Mutating a nanobody against DifB

A tyrosine in a loop of DifB, the target protein from Actinomycetota, marked this site, and all three CDR loops of the starting nanobody touched it. The structures and binding outcomes here were all computed rather than measured.

Target: MGNMEKLEAIVARLPEAARVDVEAWDGEPTFRVTNKSFVFADKAAAGISVKLPVEEAAAVVASDPGATPTGYGLGRHGWVSVEIGKRPTAARWREVEEWVRTSYTMVAPKRLARMVLEEEGQDSAVRTASTAAPRGDRR

Starting nanobody: EVQLVESGGGLVQAGGSLRLFCAASGFPVSKRDIAWLRQAPGKRREWVALITKDGKIEYADSVKDRFTISRDNAKNTVSLQMNSLKPEDTAIYFCARTFPGVITLWGQGTQVTVSS

The predicted pose of the binder on its target:
């Protein structure tokens, strides 16, 4: 499975997210929610740009040798450019998934972002339901 | 076969000037955003200058007023004039084709060394 297919699979789980190829840049891919980009990628998906909270972006840049604050003045707003390589490891893909989901919640309208966060909470509650007191589950 | 090839790097004394060139093949520089980035040993890579396909120009604060990016569409090149060079400008300089926030093509880099 190629990089773009894996990236698309991550995005496919996000409500109302879609790939949009930008003809003005020779079809370079973006991923958008309500027509706002939350991921920019090259065609091979060997590099991406994502939006993180500013302090989180700074931590990624400091710890990841392939990460740079995004140019175009976007780095001040938490955008990070990340080289993920031609054949990223499974661990690298888990990092990418976390970054893409975070970027989505930063960019999406509040209702859509909350759906993603509540989905995580429901998954967490289901996983822990056998060991914790009942919480009034509405599954 | 899409490529960016940098040239013009070298050794220069502090206070001196150097002009870097980036030759593109396989696509017109007039249709893409082109940037210069640099990386000093042990440091993270940083953006230096950007010229957009629409002709807008941005510089890093550390090089503003000393460096000038320009584009020659007839020669399909982008250049970086670097004046008043300082030892902290020592780095490998890369030309890159960009799409907002994403490097879609890297050059191989050219070394610039500024002696004190």
């Amino acid at each position: 499975m190629g990089n773009m297919e894996k990236l698309e699979a991550i995005v496919a789980r996000l409500p109302e997210a879609a790939r949009v190829d930008v003809e003005a840049w020779d079809g370079e891919p973006t991923f958008r929610v309500t027509n706002k980009s939350f991921v920019f990628a090259d065609k091979a998906a060997a590099g991406i740009s994502v939006k993180l909270p500013v302090e989180e972006a700074a931590a990624v840049v400091a710890s990841d040798p392939g990460a740079t604050p995004t140019g175009y003045g976007l780095g001040r707003h938490g955008w990070v450019s990340v080289e993920i390589g031609k054949r990223p490891t499974a661990a690298r893909w888990r990092e990418v998934e976390e970054w893409v989901r975070t970027s989505y919640t930063m960019v999406a309208p509040k209702r859509l972002a909350r759906m993603v966060l509540e989905e995580e909470g429901q998954d967490s509650a289901v996983r822990t339901a056998s060991t914790a007191a009942p919480r009034g589950d509405r599954r | 076969e899409v490529q960016l090839v940098e040239s013009g790097g070298g050794l220069v004394q502090a206070g001196g000037s150097l002009r870097l060139f980036c030759a593109a093949s396989g696509f017109p520089v007039s249709k893409r955003d082109i940037a210069w980035l640099r990386q000093a040993p042990g440091k993270r890579r940083e953006w230096v200058a950007l010229i957009t396909k629409d002709g807008k120009i941005e510089y890093a604060d550390s090089v503003k007023d000393r460096f000038t990016i320009s584009r020659d569409n007839a020669k399909n090149t982008v250049s970086l004039q670097m004046n008043s060079l300082k030892p902290e400008d020592t780095a490998i300089y890369f030309c890159a084709r960009t799409f907002p926030g994403v490097i879609t093509l890297w050059g191989q880099g050219t070394q610039v060394t500024v002696s004190s």

Numbering runs sequentially along each chain, not by an antibody scheme. Besides that tyrosine, Y72, the target presented aromatic W25 and F40 and acidic D26 and E28. Each design mutated the current lead, initially the starting nanobody, and only improvements were carried forward.

1. CDR3 took P to L at position 100 and V to I at position 102. The proline had touched target W25 and F40, and the valine a patch including F40 and I48. Predicted binding went down. No reliable pose emerged, so neither mutation could be singled out.

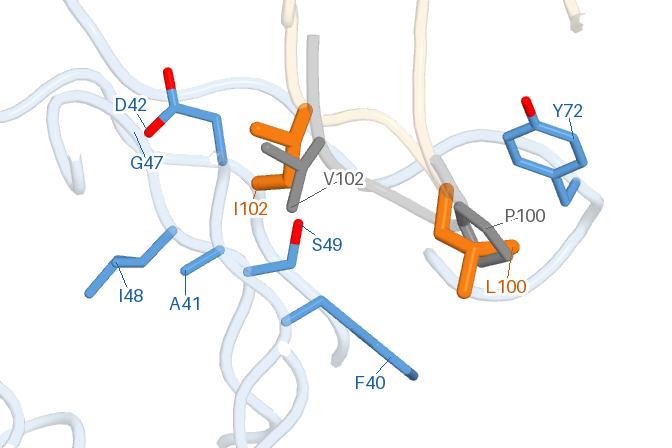
Mutations to L100 and I102 near target F40, I48 and Y72, with old side chains gray, new ones orange and target residues blue. Here and below, any dashes link polar atoms that lie close in one sampled model; some don't hold up in repeat predictions, and the text doesn't count them.

2. K to F at position 53 replaced a CDR2 lysine lying against target A24 and W25. The change increased predicted affinity, and this design became the current lead. F53 held no steady contact, but binder T98 and G101 gained backbone hydrogen bonds to target Y72 and S49, so the benefit may have been indirect.

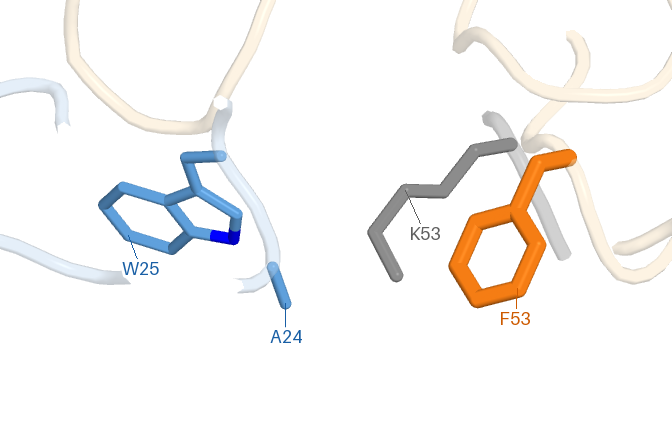
K to F at position 53, beside target A24 and W25.

3. D to S at position 33 and T to V at position 98 altered residues hydrogen-bonded to target Y72. The variant seemed, as modelled, to bind less strongly than the current lead. S33 kept its bond but lost its packing, while V98 did the reverse; either loss could have mattered.

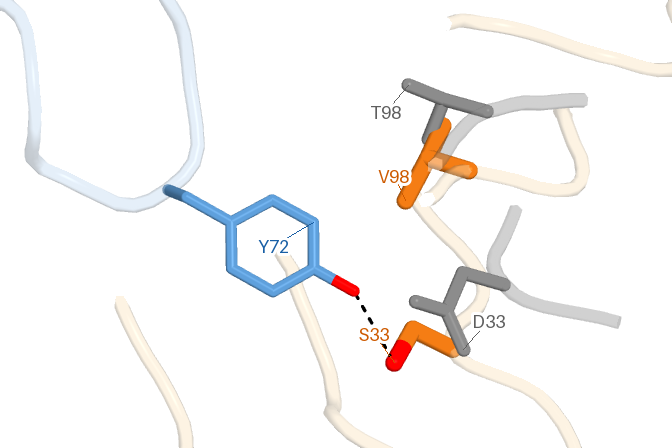
Mutations to S33 and V98, around target Y72.

4. L to V at position 50 came with T to V at position 98, both at residues resting on target Y72. Predicted binding fell sharply. The nanobody could not be placed with confidence; perhaps the tyrosine's cradle had loosened.

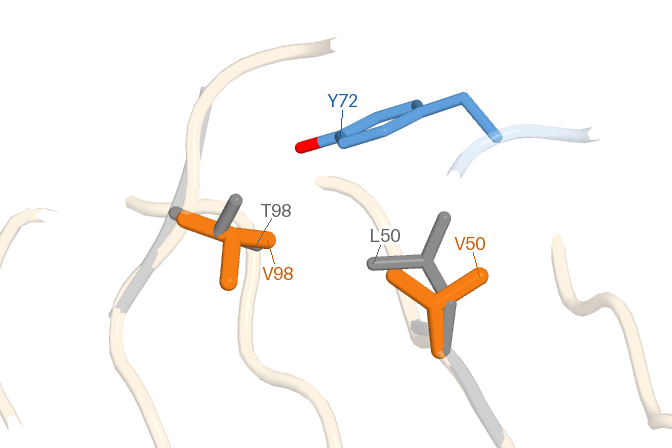
Mutations to V50 and V98, laid onto the earlier design's pose beside target Y72.

5. G to V at position 101 and V to W at position 102 changed a glycine whose backbone bonded to target S49 and a valine touching target A41 and D42. Together they greatly decreased computed affinity. There was no dependable pose, possibly because the added bulk did not fit against these strands.

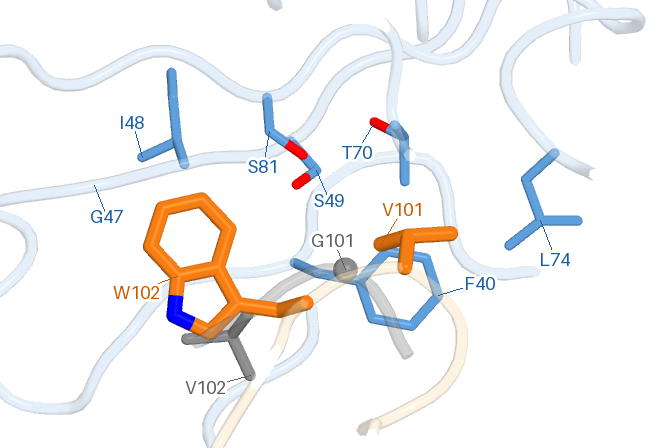
Mutations to V101 and W102, near target F40, S49 and S81.

6. T to H at position 104 replaced a CDR3 threonine leaning on target E28. This variant was predicted to bind less strongly than the current lead. Histidine added a hydrogen bond to E28, while binder R44 lost contact with target A62. The contacts did not clearly explain the decline.

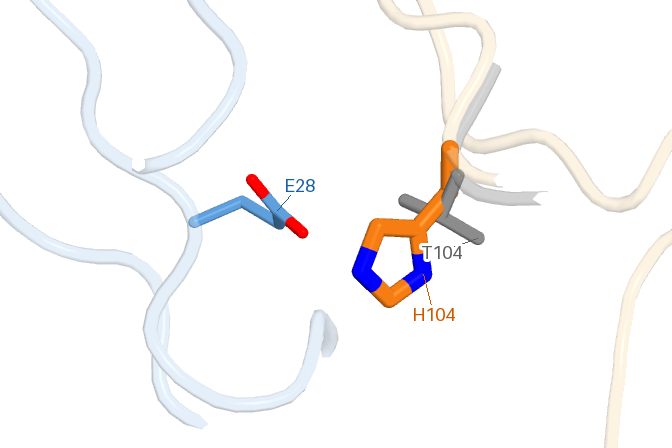
T to H at position 104, beside target E28.

7. L to G at position 50 removed a CDR2 side chain that lay against target Y72. Expected binding dropped steeply. No convincing complex formed, which suggested that the ring needed leucine's nonpolar surface, although glycine might also have loosened the nanobody itself.

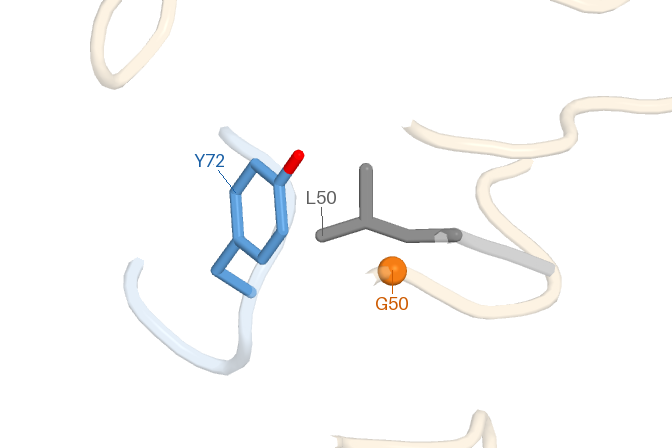
L to G at position 50, beside target Y72.

8. T to D at position 98 changed a residue that met target Y72 through packing and a backbone hydrogen bond. The mutation greatly decreased predicted affinity. The pose was uncertain, but burying a charge beside the ring, probably near binder D33, could have been costly.

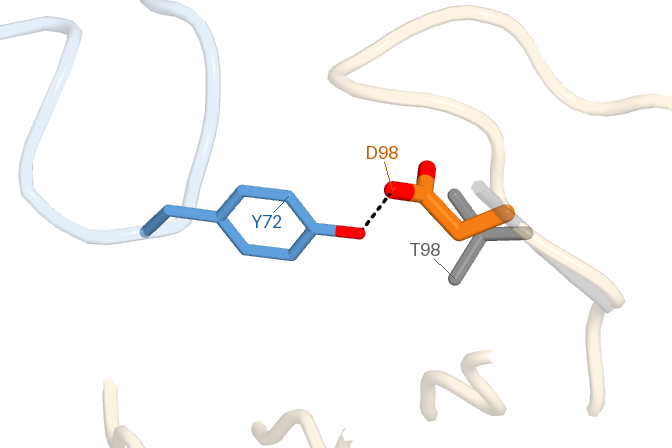
T to D at position 98, beside target Y72.

9. F to Y at position 99 was paired with T to S at position 104. Both old residues had touched target E28, and the phenylalanine also W25. The modelled variant seemed to bind more strongly and became the current lead. Those contacts survived, Y99 added a hydrogen bond to target D26, and binder T98 gained one to Y72. The bonds may have helped, but neither mutation could be credited alone.

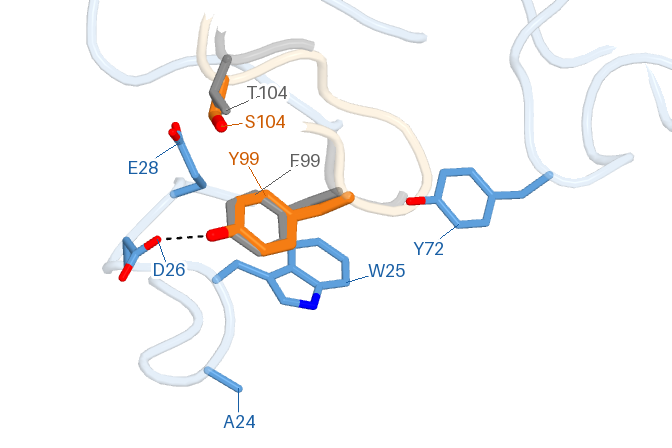
Mutations to Y99 and S104, near target W25, D26 and E28.

10. L to Y at position 50 and P to I at position 100 replaced neighbours of target Y72, the proline also touching W25. Predicted binding went far down. Without a trustworthy pose, crowding around Y72 was only a guess.

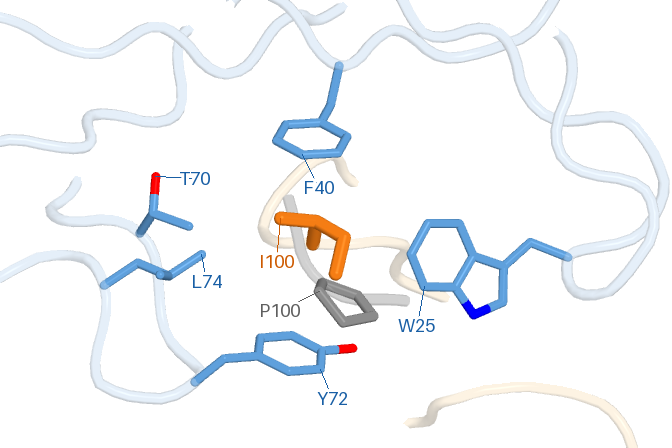
P to I at position 100, near target W25, F40 and Y72.

11. R to P at position 97 and S to M at position 104 changed an arginine that grazed target D26 and a serine against E28. The pair sharply decreased computed affinity. No settled pose resulted; proline may have distorted the base of CDR3, or methionine may have been too large.

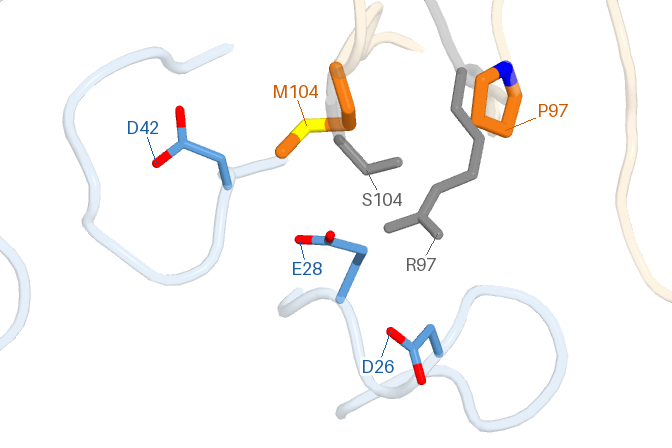
Mutations to P97 and M104, near target D26, E28 and D42.

12. R to P at position 32 and Y to H at position 99 replaced partners of target D26, held by a salt bridge and a hydrogen bond respectively. The variant was predicted to bind far less strongly than the current lead. P32 made no lasting contact, and H99 touched target W25 and E28 without bonding to D26. Releasing that aspartate was a plausible cause.

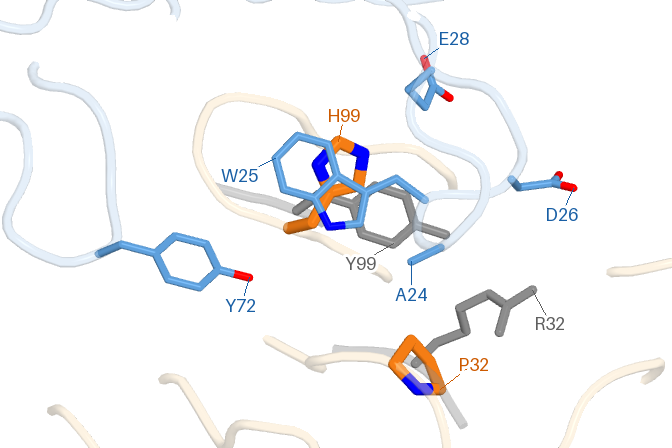
Mutations to P32 and H99, near target W25, D26 and E28.

13. P to M at position 100 exchanged the proline lying against target W25 and Y72. Modelled binding fell a long way. Methionine reached target F40 and L74 and made backbone hydrogen bonds to S49 and Y72. However, binder R45 and T98 lost bonds to target T68 and Y72, so the local gains may have shifted the wider interface unfavorably.

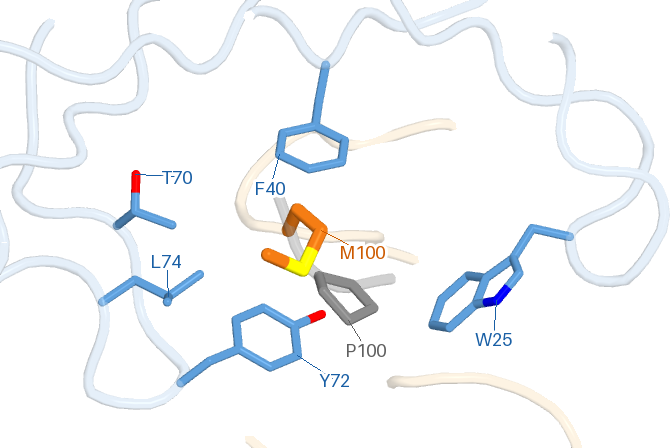
P to M at position 100, among target W25, F40, Y72 and L74.

14. P to F at position 100 put an aromatic ring in place of that same proline. The change greatly decreased predicted affinity. F100 made the same contacts as methionine, likewise leaving target W25, while binder R45 and W47 lost contacts with target T68 and G71. Again the nanobody appeared to have shifted.

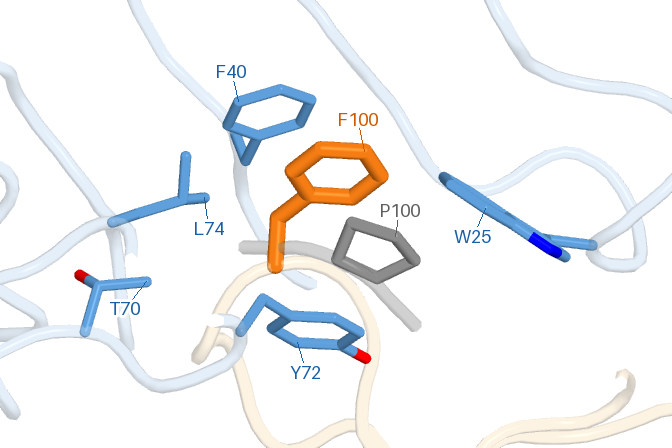
P to F at position 100, among target W25, F40, Y72 and L74.

15. Y to F at position 99 accompanied P to F at position 100. The tyrosine had bonded to target D26, and both old residues had touched W25. This variant seemed, by prediction, to bind more strongly and became the current lead. Both rings met target W25 and F40, F100 also packed against Y72 with backbone bonds to it and S49, and binder R32 regained a salt bridge to E28. Only the hydroxyl at position 99 distinguished this from design 14, so removing it probably let the rings settle together.

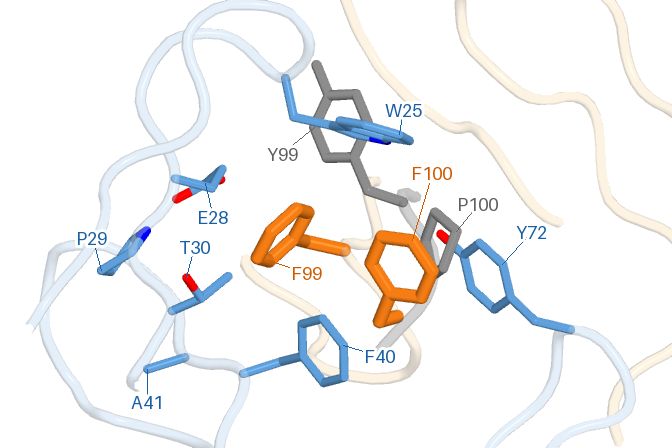
Mutations to F99 and F100, among target W25, E28, F40 and Y72.

16. F to Y at position 100 added a hydroxyl to the ring nestled among target W25, F40 and Y72. Predicted binding went down. The contacts were unchanged and offered no explanation, though partly burying a polar group may have carried a cost.

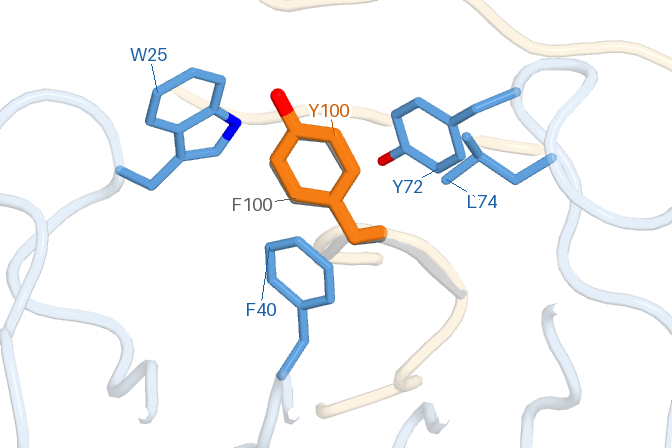
F to Y at position 100, among target W25, F40 and Y72.

17. CDR1 took R to Y at position 32 and D to E at position 33. The arginine had formed salt bridges with target D26 and E28, and the aspartate hydrogen bonds with W25 and Y72. The mutations greatly decreased expected affinity. Y32 hydrogen-bonded to D26, E33 only brushed W25, and binder F100 lost its backbone bond to Y72. The missing charge, the longer acid or both could have been responsible.

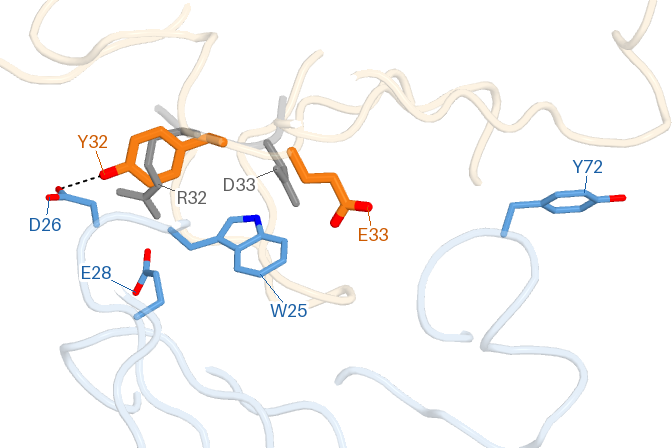
Mutations to Y32 and E33, near target W25, D26, E28 and Y72.

Design 15 was the best overall, with a confidently modelled interface and far better predicted binding than the start. It carried K to F at position 53, P to F at position 100 and T to S at position 104, position 99 having returned to phenylalanine.

Final nanobody: EVQLVESGGGLVQAGGSLRLFCAASGFPVSKRDIAWLRQAPGKRREWVALITFDGKIEYADSVKDRFTISRDNAKNTVSLQMNSLKPEDTAIYFCARTFFGVISLWGQGTQVTVSS

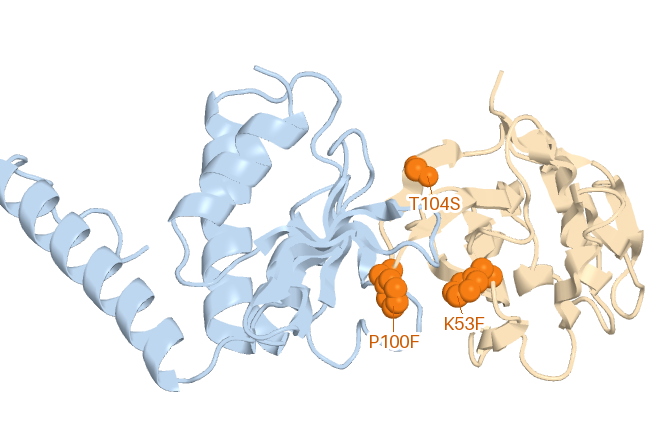
The whole final complex, with the target pale blue, the binder pale orange and side chains differing from the start as orange spheres.

The predictions favored a binder that enclosed target Y72 with a short acid at position 33, leucine at 50 and threonine at 98, and met target D26 and E28 with arginine at 32. They favored paired phenylalanines at 99 and 100 against target W25 and F40, followed by small residues: glycine at 101, valine at 102 and serine at 104. In the final model, binder F53 rested on target A24 and W25, while framework R44, R45 and W47 extended the interface.

They disfavored stripping the side chain from position 50, putting an acid at 98, or adding a hydroxyl to either of the paired rings. Bulk at 101 and 102 and prolines at 32 and 97 also looked best avoided, although that evidence came only from double mutations.